Side-chain changes in a minibinder for an HxlR family regulator

The target was a bacterial HxlR family transcriptional regulator, possibly a single domain of it: MVNDTALPDPSFVFRSDCPSRAILDQIADKWSIMVLAVLLREPHRFNAIKRRLEGVTQRVLTHTLRKLERNGMITRTVIDGRVLGVEYALTPLGRSLHEPLGALLTWTTQRMSEIQQHQQSFDARFST

The starting design was a 63-residue minibinder with two helices: DSAREKFIRAQKEYAETKKKYKKLLKSLSDSEDKMFLMALWEIYKDAMEEKMEKLLKEIKEEQ

Computed backbone of the complex, before any changes:
Amino acid sequence: MVNDTALPDPSFVFRSDCPSRAILDQIADKWSIMVLAVLLREPHRFNAIKRRLEGVTQRVLTHTLRKLERNGMITRTVIDGRVLGVEYALTPLGRSLHEPLGALLTWTTQRMSEIQQHQQSFDARFST
Amino acid sequence: DSAREKFIRAQKEYAETKKKYKKLLKSLSDSEDKMFLMALWEIYKDAMEEKMEKLLKEIKEEQ
């Protein structure tokens, strides 16, 4: 709360049903962000995405892709080629997240040392 | 600022951020934390490449 000396109006309520929650669902889920990163350059099939996300389970990836599709961040397209299959691709809406998420990287690289110092100070206060 | 000046500034910002990113990545021990930071980096890189590409177009149009 450094440099924030004002509190919101006491009647202010954060509502869980606000439109911005869909954005928070995308940003707050690390697998969603990783899927978006994988799809930046080209469409991929399920197993190709899974191979690039070490440690992700099939159940988690299926849920993640369904959520991204429901929110309009990716499309799911049947591909009629040598092997019949499904490809996932980033939509223009999904791609537009590269700006705010890129800014998050910048902030993280600039502030992580400061955050780590605060974590150490907090942890030390509970040590005698 | 001219498109050329904006491009030079973007190149400098990109180089500085890349250096900080590499240092932070090396300091992380958890593989999931590394993977997440790498994903953010790819997203940032894509945004900056697009920005610099647009600026190069503007420079060409200015001659």

The site was mostly helical. One side ran from target Lys30 to Arg41, with Arg52, Leu53 and Glu54 nearby, and the other from Gly94 to Gln116. The binder's second helix made most of the contact, while its first met the target around Thr109. All structures here were computed, and every effect came from comparing predicted interfaces, not from measurement. Each round changed binder residues in the baseline, the best design up to that point.

Round 1 combined Met35Ala and Ile43Thr, which were predicted to leave the stability of the complex about the same. Binder Met35 had packed against target Trp31, Met34, Leu53 and Glu54, whereas alanine reached only Met34. Binder Thr43 gave up isoleucine's contacts with target Ala37 and Leu40 but hydrogen-bonded to the Gly102 backbone, perhaps offsetting the lost packing. The baseline stayed.

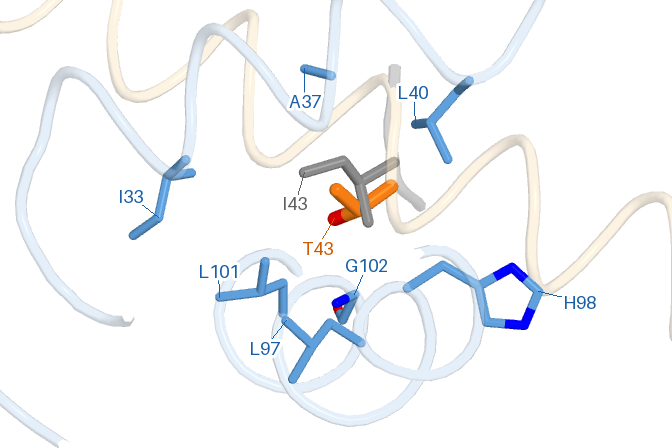
Ile43Thr near target Ala37, His98, Leu101 and Gly102, with the old side chain gray, the new one orange and target residues blue. These views use one predicted model apiece and draw its polar contacts as dashes; a bond that most other predictions lack is treated as absent in the text.

In round 2, Lys20Asp with Met35Leu was predicted to destabilize the complex and was dropped. Binder residue 20 only grazed the target in either form. Leu35 kept target Glu54 but lost Trp31, Met34 and Leu53, so a branched chain may have fitted less well than flexible methionine.

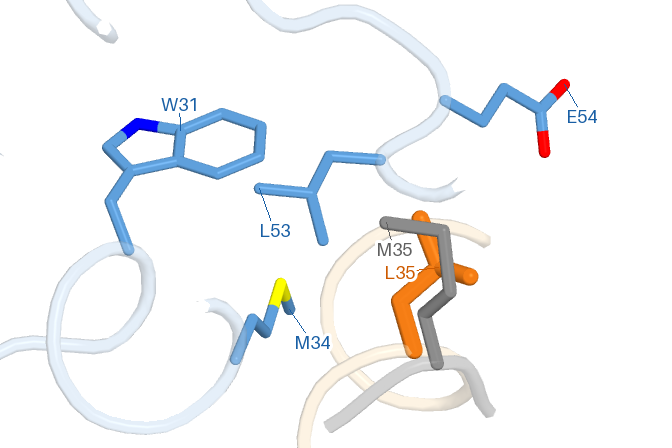
Met35Leu beside target Trp31, Met34, Leu53 and Glu54.

Round 3 brought Leu37Ile and Leu40Lys, a pair predicted to destabilize the complex greatly. No reliable binding arrangement emerged, and the pair was discarded. Binder Leu37 had been marginal, but binder Leu40 had rested on target Leu104 and Leu105, where burying a charge would probably be costly.

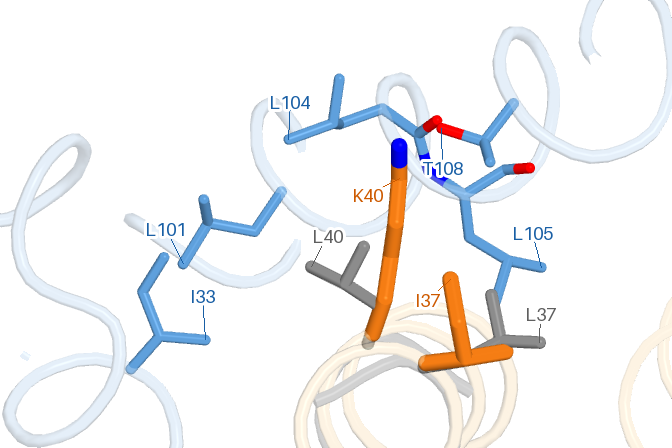
Leu40Lys and Leu37Ile, overlaid on the earlier pose, near target Leu104, Leu105 and Thr108.

Arg9Glu and Tyr44Lys, in round 4, were predicted to destabilize the complex severely and were not kept. The binder's placement became uncertain. Its Arg9 had made no steady contact, while its Tyr44 had covered target Gly102 and Leu105. Glycine leaves room for a flat ring to lie against a helix, so losing that ring was the likelier cause.

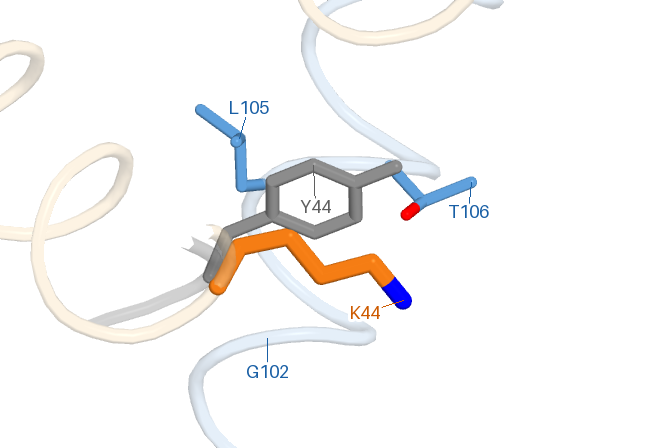
Tyr44Lys beside target Gly102, Leu105 and Thr106.

For round 5, Leu40Arg with Ala47Leu, the prediction was a heavily destabilized complex. Again no dependable pose was found, and the baseline held. Arginine put another charge in place of the binder leucine facing target Leu104 and Leu105, although enlarging binder Ala47 could also have crowded target His98.

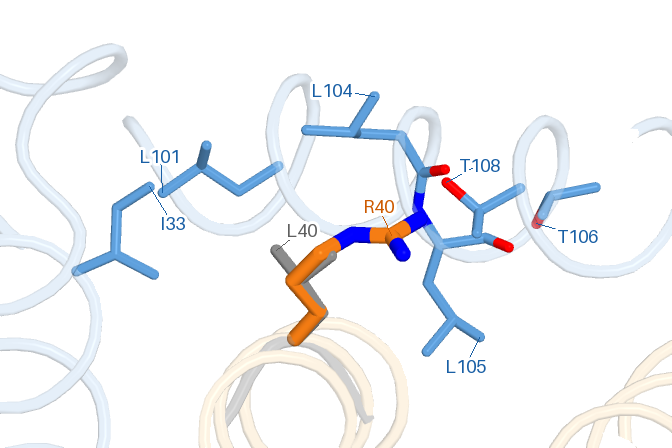
Leu40Arg, overlaid on the earlier pose, near target Leu101, Leu104 and Leu105.

Round 6 tested Ala39Tyr alone, and it was predicted to stabilize the complex. Binder Ala39 had touched only target Met34. Tyrosine added Ala37, Val38 and Leu53 and hydrogen-bonded to the backbone of target Arg52. The ring apparently filled vacant nonpolar space while its hydroxyl found a partner at the rim. This became the baseline.

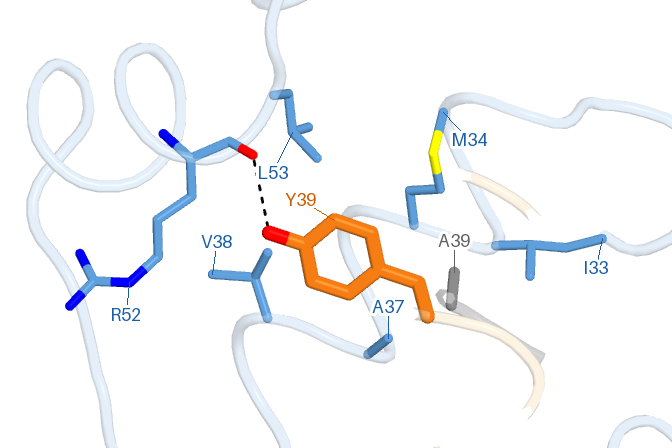
Ala39Tyr among target Met34, Ala37, Val38, Arg52 and Leu53.

Leu24Thr and Ile43Val followed in round 7 and were predicted to destabilize the complex sharply. The variant had no trustworthy pose and was set aside. Binder Leu24 had packed on target Thr108, Thr109 and Met112, and binder Ile43 on target Ala37, Leu40, His98 and Leu101. Since a smaller residue 43 had been tolerated in round 1, suspicion fell more on Thr24.

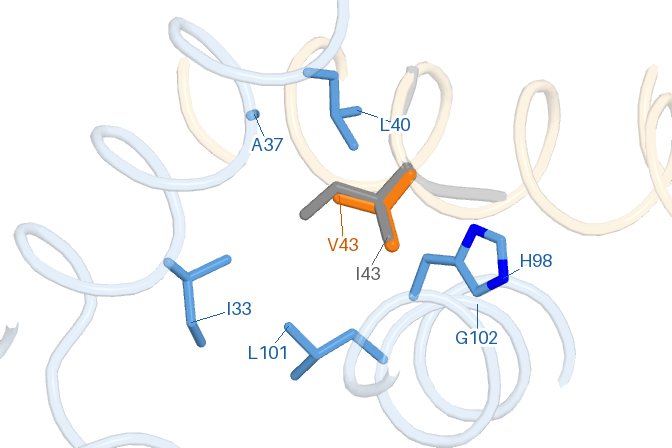
Ile43Val, overlaid on the earlier pose, near target Ala37, Leu40, His98 and Leu101.

In round 8, Tyr44Lys with Asp46Tyr was predicted to cause a large destabilization and was rejected. Binder Lys44 still lay on target Gly102 and Leu105 and hydrogen-bonded to Thr106, but offered no ring. Binder Tyr46 exchanged aspartate's salt bridge to target Arg95 for a hydrogen bond and packed on target Leu40, Arg41 and His98. Elsewhere, binder Met35 lost target Leu53 and binder Tyr39 lost target Val38, suggesting a shifted fit.

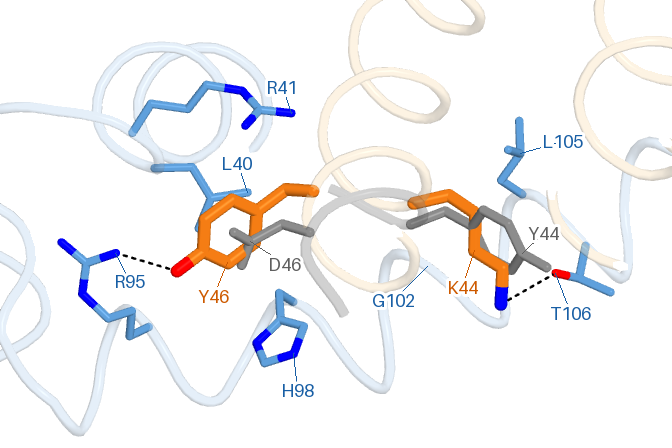
Asp46Tyr and Tyr44Lys with target Arg41, Arg95, His98, Gly102 and Leu105.

Round 9 paired Tyr44Phe with Asp46Asn, and these too were predicted to destabilize the complex greatly. Binder Phe44 preserved tyrosine's packing. Asn46 kept its contacts with target Leu40 and His98 but lost the Arg95 salt bridge with nothing in exchange. That loss may have contributed, though the missing hydroxyl could not be ruled out. Neither change was kept.

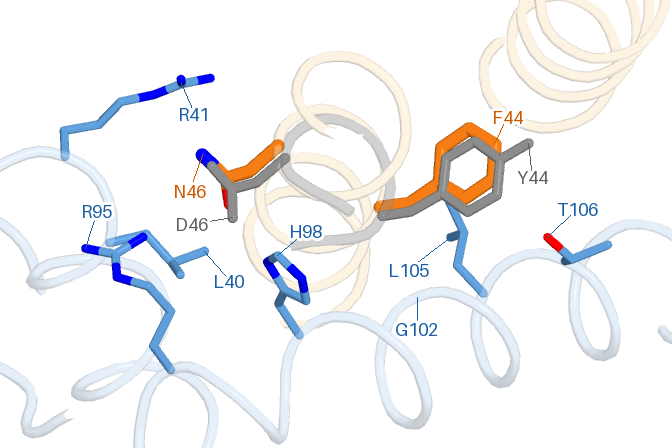
Asp46Asn and Tyr44Phe with target Arg95, His98, Gly102 and Leu105.

Lys60Ala, the only change in round 10, was predicted to destabilize the complex severely and was dropped. The pose became unreliable, yet binder Lys60 had made no steady contact with the target, so the contacts offered no explanation.

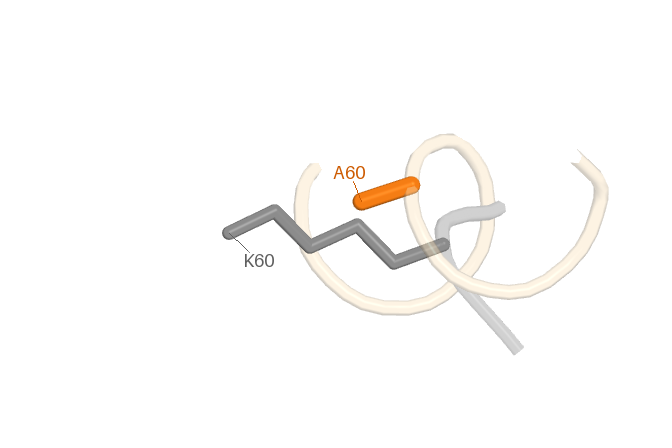
Lys60Ala, with no target residue close enough to draw.

Round 11 joined Asp46Tyr to Ala47Ser, and the pair was predicted to stabilize the complex. Binder Tyr46 packed on target Leu40, Arg41, Arg95 and His98 and hydrogen-bonded to Arg95, so broader packing seemed able to replace the salt bridge. Binder Ser47 added a hydrogen bond to target His98 as binder Glu50 lost one, and binder Glu49 took over from Glu42 in pairing with target Arg41. Both changes entered the baseline, which also made Lys44 the likelier culprit in round 8.

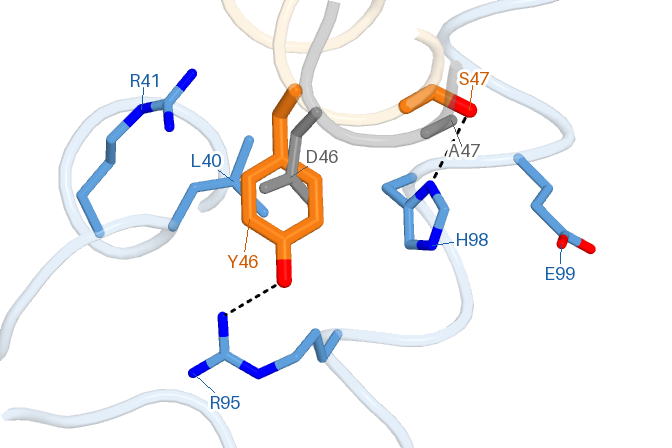
Asp46Tyr and Ala47Ser beside target Leu40, Arg41, Arg95 and His98.

With Glu32Met and Ile43Trp, round 12 produced a complex predicted to be more stable. Binder residue 32 traded a salt bridge with target Lys30 for packing on Trp31. Binder Trp43 kept isoleucine's contacts, reached target Leu36 and Leu97, and hydrogen-bonded to the Ile33 backbone, although binder Tyr46 lost its hydrogen bond to target Arg95. The larger ring plausibly filled the groove between target helices better, but neither change was tested alone. Both were carried forward.

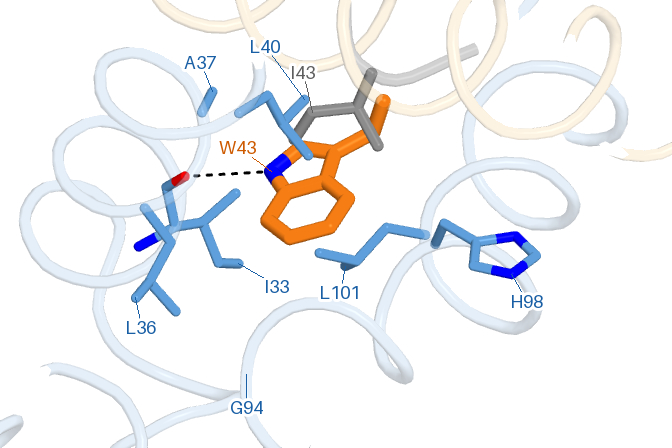
Ile43Trp among target Ile33, Leu36, Ala37, Leu40, His98 and Leu101.

Round 13 introduced Met35Arg, which was predicted to destabilize the complex and was not adopted. Arginine formed a salt bridge with target Glu54 but surrendered methionine's packing on Trp31, Met34 and Leu53. An exposed ion pair was apparently poor compensation for that nonpolar contact.

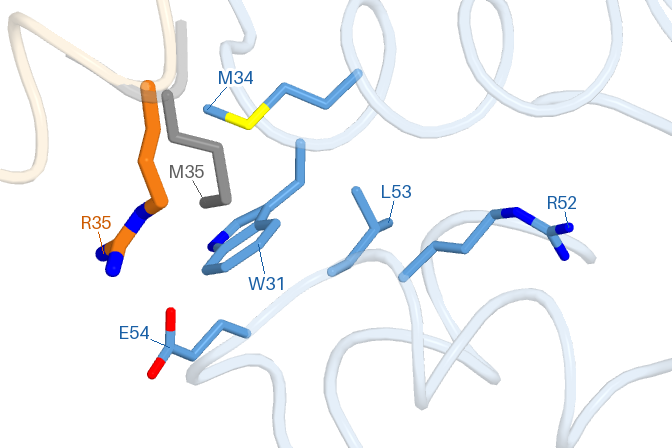
Met35Arg beside target Trp31, Met34, Leu53 and Glu54.

Destabilization was also predicted for Lys45Met in round 14. Binder Lys45 had sat near the like charge of target Arg41, and methionine removed that repulsion while hardly touching the arginine. However, binder Leu24 lost target Thr108 and Thr109, and binder Leu40 lost target Leu104. Those distant losses may have outweighed any relief, and lysine stayed.

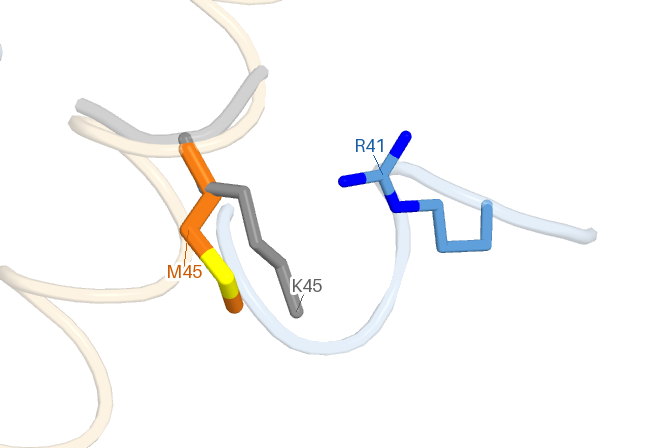
Lys45Met next to target Arg41.

In round 15, Tyr21Asp was predicted to destabilize the complex greatly and was discarded. Binder Tyr21 had only brushed target Leu105 and Thr109, and aspartate made no steady contact. Nearby binder Leu24 also came away from target Thr108, Thr109 and Met112, suggesting that the tyrosine had helped position the first helix.

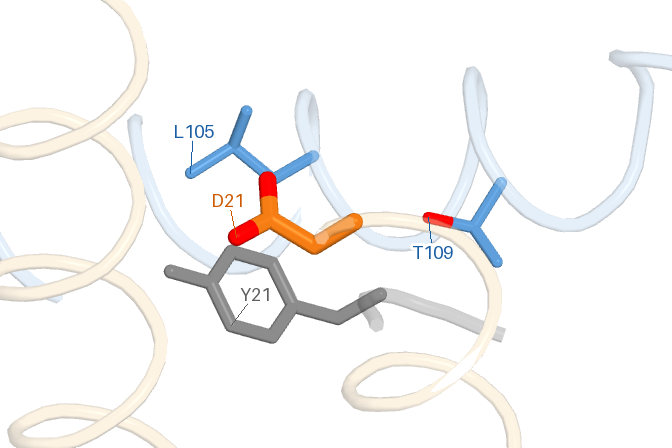
Tyr21Asp near target Leu105 and Thr109.

Round 16 combined Met35Ala with Glu49Asp, for a large predicted destabilization. Binder Ala35 kept just a faint contact with target Met34, and the shorter Asp49 lost the salt bridge to target Arg41. Ala35 had been tolerated in round 1, so either the lost bridge mattered or the newer baseline depended more on methionine. The baseline was retained.

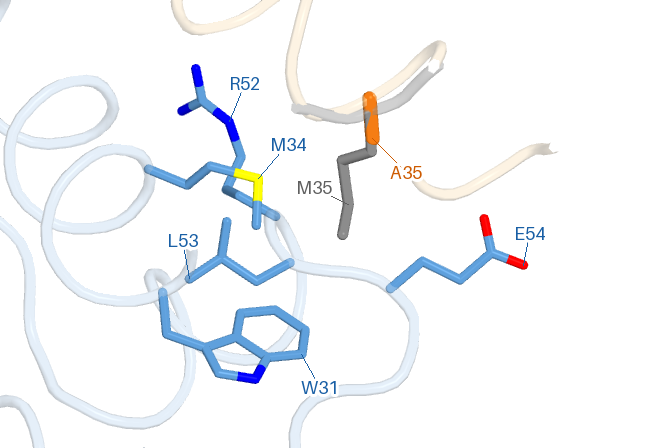
Met35Ala beside target Trp31, Met34, Leu53 and Glu54.

Lys20Arg and Leu24Phe, in round 17, were predicted to make little difference to stability. Binder Arg20 packed on target Thr109 and Gln110, which lysine had only skimmed, and binder Phe24 met the same target residues as leucine. This edge seemed to accept extra bulk without rewarding it, and the baseline stayed.

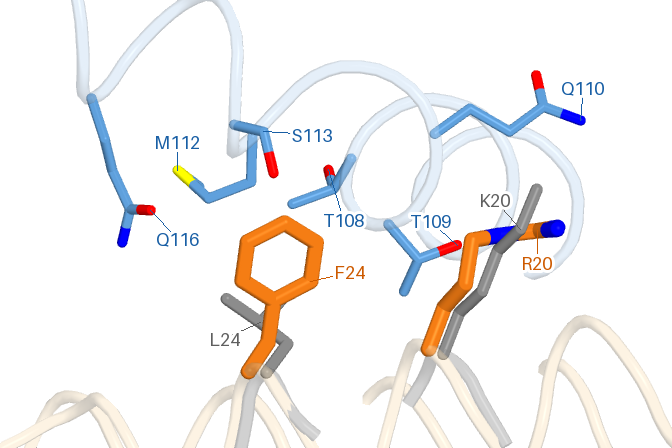
Leu24Phe and Lys20Arg near target Thr108, Thr109, Gln110 and Met112.

The best design was the one from round 12, carrying Glu32Met, Ala39Tyr, Ile43Trp, Asp46Tyr and Ala47Ser. It had a confidently modelled interface and was predicted to form a far more stable complex than the starting design: DSAREKFIRAQKEYAETKKKYKKLLKSLSDSMDKMFLMYLWEWYKYSMEEKMEKLLKEIKEEQ

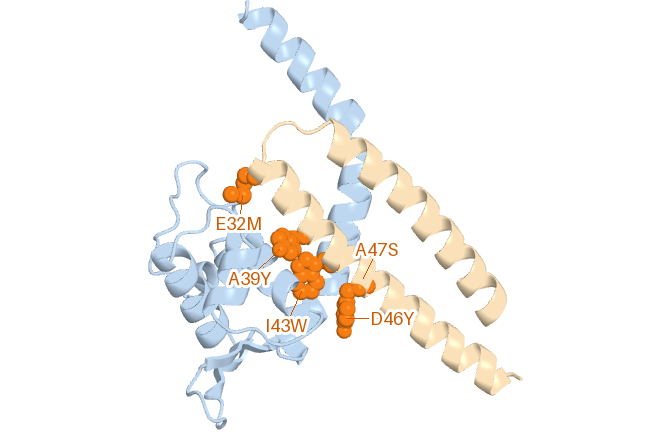
The final complex, with the target pale blue, the binder pale orange and side chains that differ from the start as orange spheres.

Overall, the predictions favored a nonpolar face on the binder's second helix, with large rings that could also hydrogen-bond. The clearest case was binder Tyr39, between target Met34, Val38 and Leu53. Binder Trp43 in the groove by target Ala37 and Leu101 was favored together with Met32, and binder Tyr46 together with a small, polar Ser47 at target His98. Among the binder's original residues, the predictions supported keeping flexible Met35 by target Trp31, Leu40 and Tyr44 over target Leu105, and a sizeable hydrophobe at 24, backed by Tyr21. Binder Phe36 and Trp41 also packed at the interface but were never varied.

Charged contacts sat at the rim, where binder Asp33 met target Lys30 and binder Glu49 met target Arg41. The predictions disfavored variants with a positive charge at binder position 35, 40 or 44, or a shortened side chain at 21, 24 or 49, though most of that evidence came from paired changes. They also favored leaving binder Lys45 and Lys60 in place, even though neither made an obviously useful contact.